Side-chain changes in a nanobody against DNA polymerase III subunit theta

A binder to this site on DNA polymerase III subunit theta from Dickeya has to cover a largely helical surface where leucines and tyrosines lie among charged residues. Nonpolar groups must be buried without depriving their polar neighbours of water or another partner. The structures and binding effects described here were all computed, and none was measured.

Target sequence: MYNIAEKTEDERNKINVDLAASGVAYRERLNIPVIPKDIEEKQPEYLKTYFRERLEHYRQVSKTLPKADSPEYASMRDDVPPSK

Starting nanobody: QVQLQESGGGLVQAGGSLRLSCAGSGRTDLIYVMAWFRQAPGKEREFVSSIHTALGIPVYRDSVKGRFTIARDNAANAVYLQMNSLKPEDTAVYYCAALTLTDSGWYWGQGTQVTVSS

Residues are numbered sequentially along each chain, not by an antibody scheme. In the starting model, the binder's CDR1 loop lay against target Ser22, Tyr26 and Tyr58, CDR2 followed the target helix from Leu19 to Leu30, and CDR3 reached target residues including Asp18, Arg54 and Leu65. Each design was made from the best one so far, called the reference, and compared with it.

The binder was modified through T102R, and its predicted affinity rose. In CDR3, Thr102 had made no lasting contact, whereas the arginine lightly brushed target Asp18, Tyr50, Arg54 and Tyr58 in a shifted pose. A long, positive side chain near the Asp18 carboxylate may have supplied some attraction. The mutation was kept.

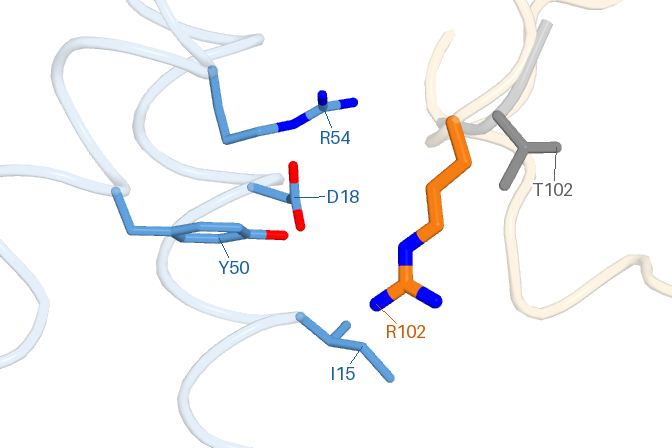
T102R, with the old side chain in gray, the new one in orange, and target Ile15, Asp18, Tyr50 and Arg54 in blue. The close-ups each come from a single predicted structure, whose polar contacts are dashed; a bond that most other predictions lack is treated as absent in the text.

S104N yielded a binder predicted to grip the target less firmly than the reference. Ser104 in CDR3 had grazed target His57 and Val61, and the asparagine grazed only His57. Such faint contacts did not readily explain the loss. Serine was retained.

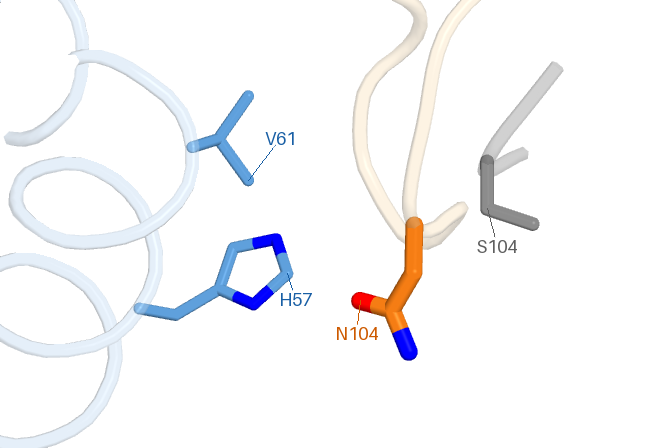
S104N beside target His57 and Val61.

For V33Y, the prediction was an improvement. Val33 in CDR1 had rested on target Tyr26, and the tyrosine reached target Leu65 as well. Binder Arg102 gained a backbone hydrogen bond to target Tyr58, while binder Ser50 and Trp106 lost hydrogen bonds and binder Leu99 left target Val61. Bridging Tyr26 and Leu65 may have helped offset these losses, and the design became the reference.

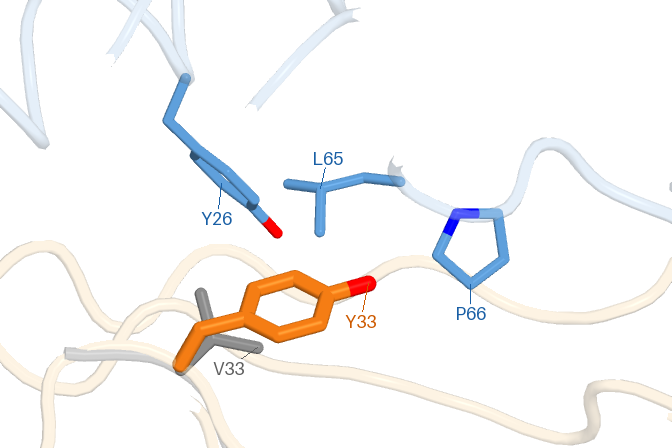
V33Y with target Tyr26, Leu65 and Pro66, the old binder overlaid on the new pose.

Under Y32W, the modelled affinity moved upward. Tyr32 in CDR1 had packed against target Ser22 and Tyr58, and the larger indole extended to Val61 and Leu65, probably burying more nonpolar surface. Binder Leu101 gained packing with target Ile15 and a backbone hydrogen bond to Arg54, although binder Arg102 lost a salt bridge to target Glu11 and its bond to Tyr58. Trp32 was carried forward.

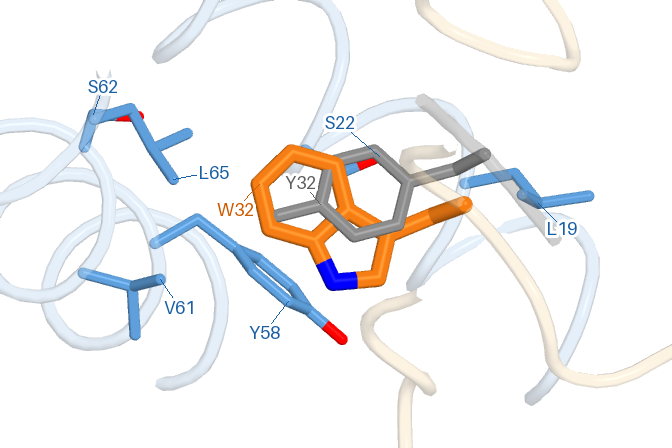
Y32W among target Leu19, Ser22, Tyr58, Val61, Ser62 and Leu65.

With Y33I introduced, predicted affinity fell. Isoleucine kept the contact with target Tyr26 but, like the original valine, did not pack against Leu65. The pose shifted, bringing new contacts around target Glu72 to Ser75 while parting binder Trp32 from target Leu65. A short, branched side chain appeared unable to span this patch, and Tyr33 stayed.

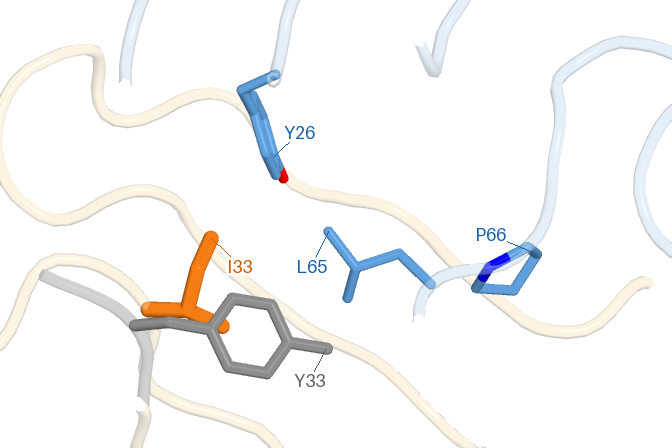
Y33I beside target Tyr26, Leu65 and Pro66.

Y33F gave a binder expected to hold the target less firmly than the reference. Phenylalanine preserved the packing against target Tyr26 and Leu65 and added Pro66, but binder Ile57 lost its packing and backbone hydrogen bond with target Tyr26. An aromatic ring alone therefore seemed insufficient. The tyrosine hydroxyl may have mattered indirectly, since it had shown no hydrogen bond to the target. The reference was unchanged.

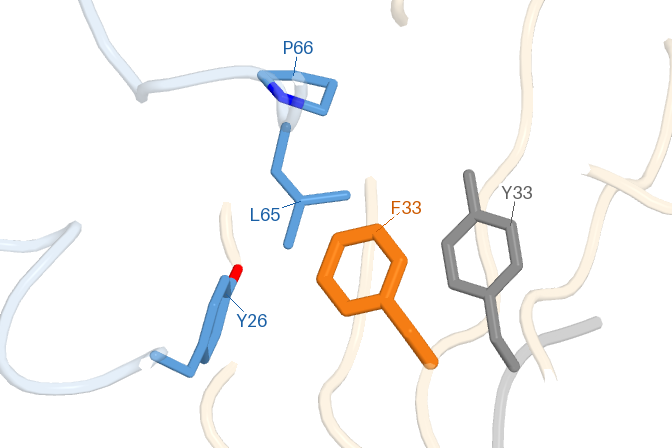
Y33F beside target Tyr26, Leu65 and Pro66.

R102I was a predicted setback. In the reference, binder Arg102 by now formed a salt bridge with target Asp18, whereas isoleucine made no stable contact. Since threonine had also done worse, the position appeared to reward reach and positive charge. Arginine was retained.

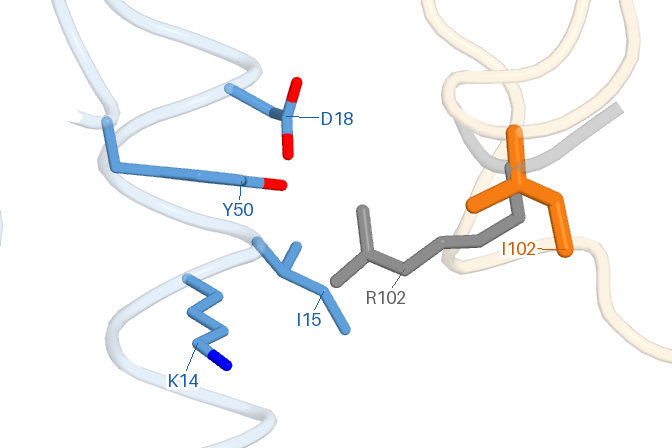
R102I with target Lys14, Ile15, Asp18 and Tyr50.

Under P58F, computed affinity moved sharply downward. Pro58 in CDR2 had only skimmed target Tyr26, and phenylalanine found no steady partner. The binder shifted, and its neighbouring Ile57 lost the backbone hydrogen bond to target Tyr26. Proline restricts the backbone, so it may have held this segment in a shape suited to that bond. The mutation was dropped.

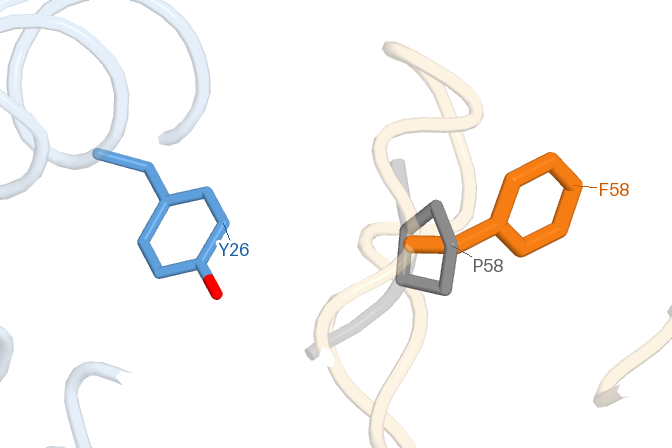
P58F beside target Tyr26.

The binder was altered through L55T, and its predicted affinity held about steady. Leu55 in CDR2 had lain against target Gly23 and Arg27, which the smaller threonine only brushed. New packing of binder His52 against target Ser22, and of binder Ile57 against target Arg27, may have compensated. The reference kept leucine.

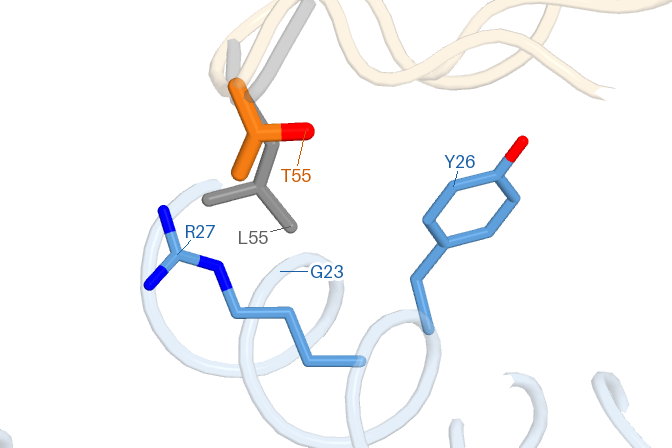
L55T with target Gly23, Tyr26 and Arg27, the old binder overlaid on the new pose.

V59F yielded a binder predicted to grip about as firmly as the reference. Val59 in CDR2 had contacted target Leu30 and Ala68, and phenylalanine added the loop residues Pro66 and Lys67. Binder Ser50 regained a hydrogen bond to target Tyr26, while binder Ile57 left target Ile32. Wider nonpolar contact brought no evident net benefit, and the mutation was not adopted.

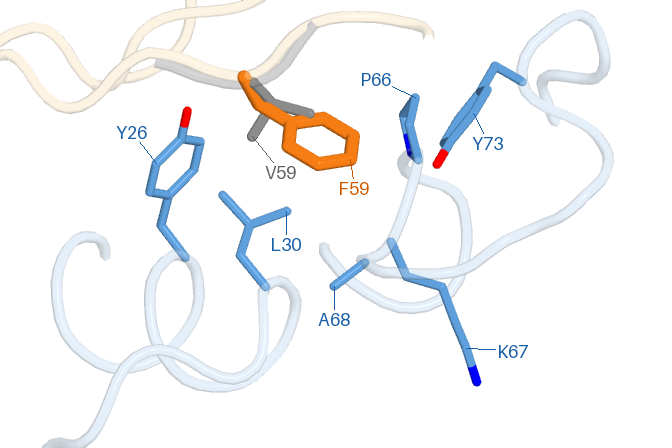
V59F with target Tyr26, Leu30, Pro66, Lys67, Ala68 and Tyr73, the old binder overlaid on the new pose.

For L101K, the prediction was a large setback. Leu101 in CDR3 had nestled among target Ile15, Asp18, Leu19 and Tyr58. Lysine kept the backbone hydrogen bond to target Arg54 but packed only against Asp18, without forming a salt bridge. Placing a charge in this mostly nonpolar patch was probably costly, and leucine stayed.

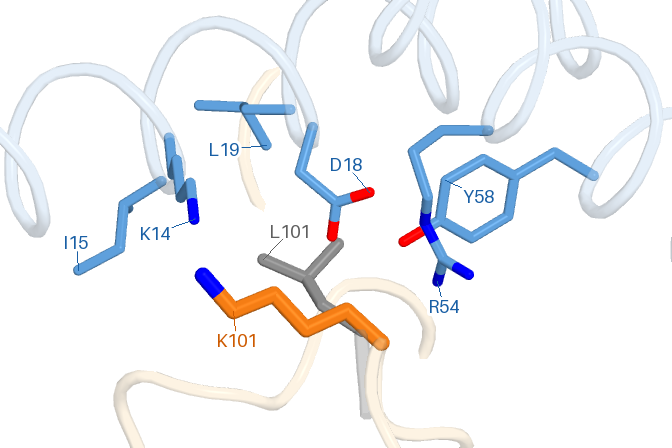
L101K among target Lys14, Ile15, Asp18, Leu19, Arg54 and Tyr58.

Under Y33S and L101V together, modelled affinity dropped steeply. Serine barely reached target Tyr26 and lost Leu65, while valine kept target Asp18 and Tyr58 but lost Ile15 and Leu19. Both smaller side chains gave up nonpolar packing, which new polar contacts elsewhere apparently did not replace. Their separate costs could not be assigned, and neither was kept.

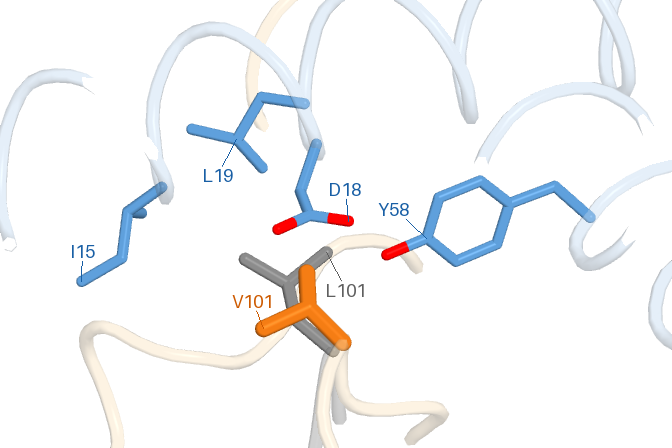
L101V with target Ile15, Asp18, Leu19 and Tyr58.

The binder was modified through V59H and D103E together, and its predicted affinity rose. His59 packed against target Leu30 and Pro66 and hydrogen-bonded to the backbone of Lys67, which a valine side chain cannot do. In CDR3, Asp103 had lacked a steady contact, whereas Glu103 made a backbone hydrogen bond to target His57. Binder Arg102 regained its backbone bond to target Tyr58 as binder Leu101 lost its own to Arg54. Either mutation or both could have produced the gain, and both entered the reference.

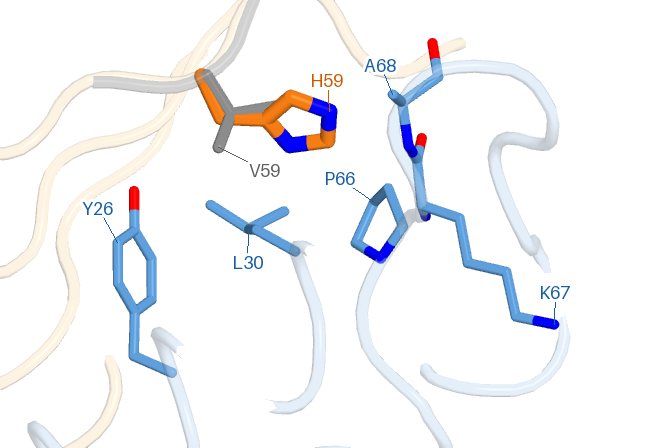
V59H with target Tyr26, Leu30, Pro66, Lys67 and Ala68, the old binder overlaid on the new pose.

L99Y gave a binder predicted to hold the target far less firmly than the reference. Leu99 in CDR3 had rested against target Leu65, but with tyrosine the complex could not be modelled with confidence. The larger ring may have crowded the interface, although there were no reliable contacts to confirm this. Leucine was retained.

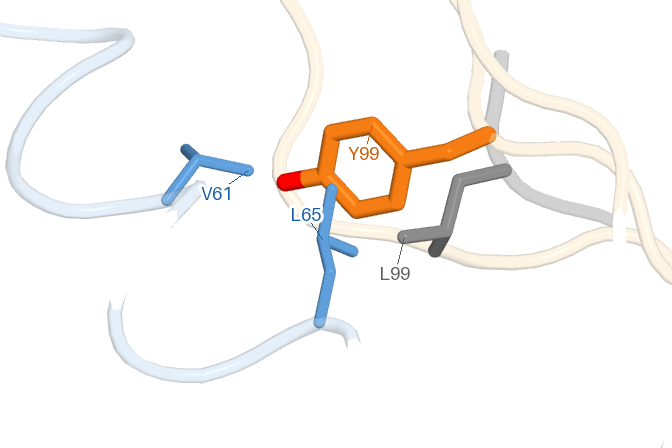
L99Y beside target Val61 and Leu65.

Y33N amounted to a predicted setback. Asparagine only grazed target Tyr26 and Leu65, where tyrosine had packed. The pose shifted, and although binder Trp32 and Phe47 moved onto those residues, binder Ala54 left target Leu19 and binder His59 lost its bond to target Lys67. A small polar group seemed a poor substitute for the ring, and Tyr33 remained.

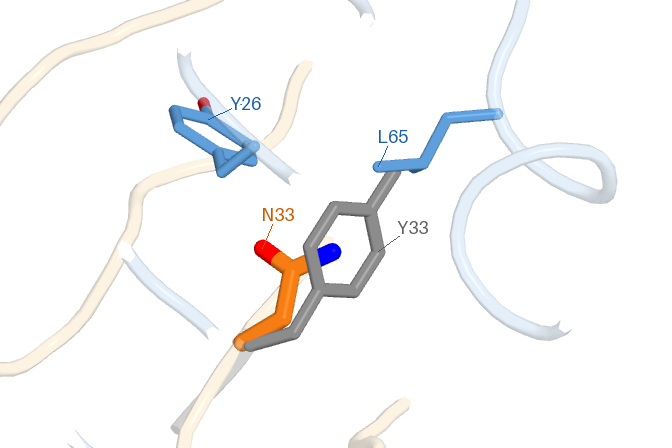
Y33N with target Tyr26 and Leu65, the old binder overlaid on the new pose.

Under S104R, computed affinity hardly moved. Serine had lightly touched target Val61, and arginine made similarly faint contact with His57, Gln60 and Val61, while binder Glu103 lost its backbone bond to target His57. This peripheral position appeared to tolerate the long side chain without profiting from it, and the reference stood.

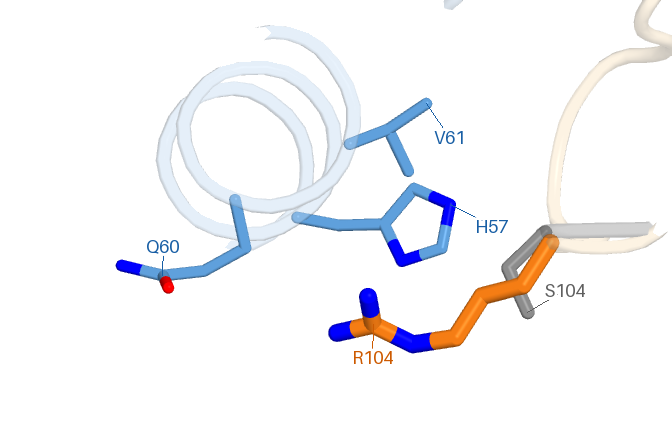
S104R with target His57, Gln60 and Val61, the old binder overlaid on the new pose.

The best design overall carried Y32W, V33Y, V59H, T102R and D103E. It was predicted to bind far better than the starting nanobody, and its interface was modelled with confidence.

Final nanobody: QVQLQESGGGLVQAGGSLRLSCAGSGRTDLIWYMAWFRQAPGKEREFVSSIHTALGIPHYRDSVKGRFTIARDNAANAVYLQMNSLKPEDTAVYYCAALTLRESGWYWGQGTQVTVSS

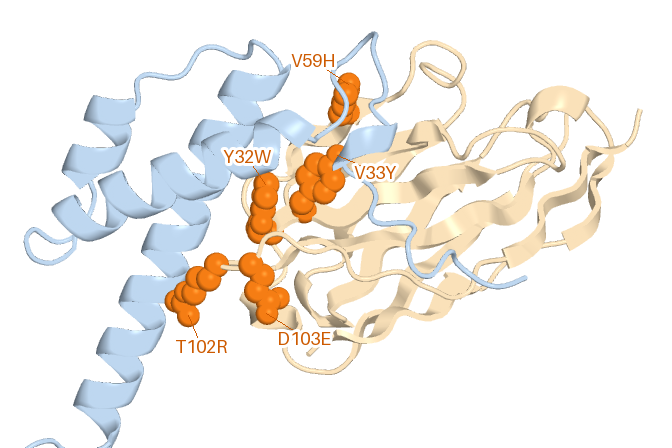
The whole final complex, with the target in pale blue, the binder in pale orange and the side chains that differ from the start as orange spheres.

The predictions favored a nonpolar core built from binder Trp32 against target Ser22 and Tyr58, binder Tyr33 across target Tyr26 and Leu65, binder Leu99 on target Leu65, and binder Leu101 among target Ile15, Leu19 and Tyr58. Around it they favored polar partners, notably a long, positive side chain at binder position 102 for target Asp18, and the hydrogen-bonding His59 and Glu103, which were assessed only as a pair. In CDR2, the preferred design kept hydrogen bonds from His52 to target Ser22 and Gly23 and from the Ile57 backbone to target Tyr26, the latter probably supported by binder Pro58.

The predictions disfavored every replacement tried for binder Tyr33, even phenylalanine, along with lysine at 101, isoleucine at 102, asparagine at 104 and the bulky aromatic rings tried at 58 and 99. Threonine at 55, phenylalanine at 59 and arginine at 104 were tolerated but offered no predicted gain.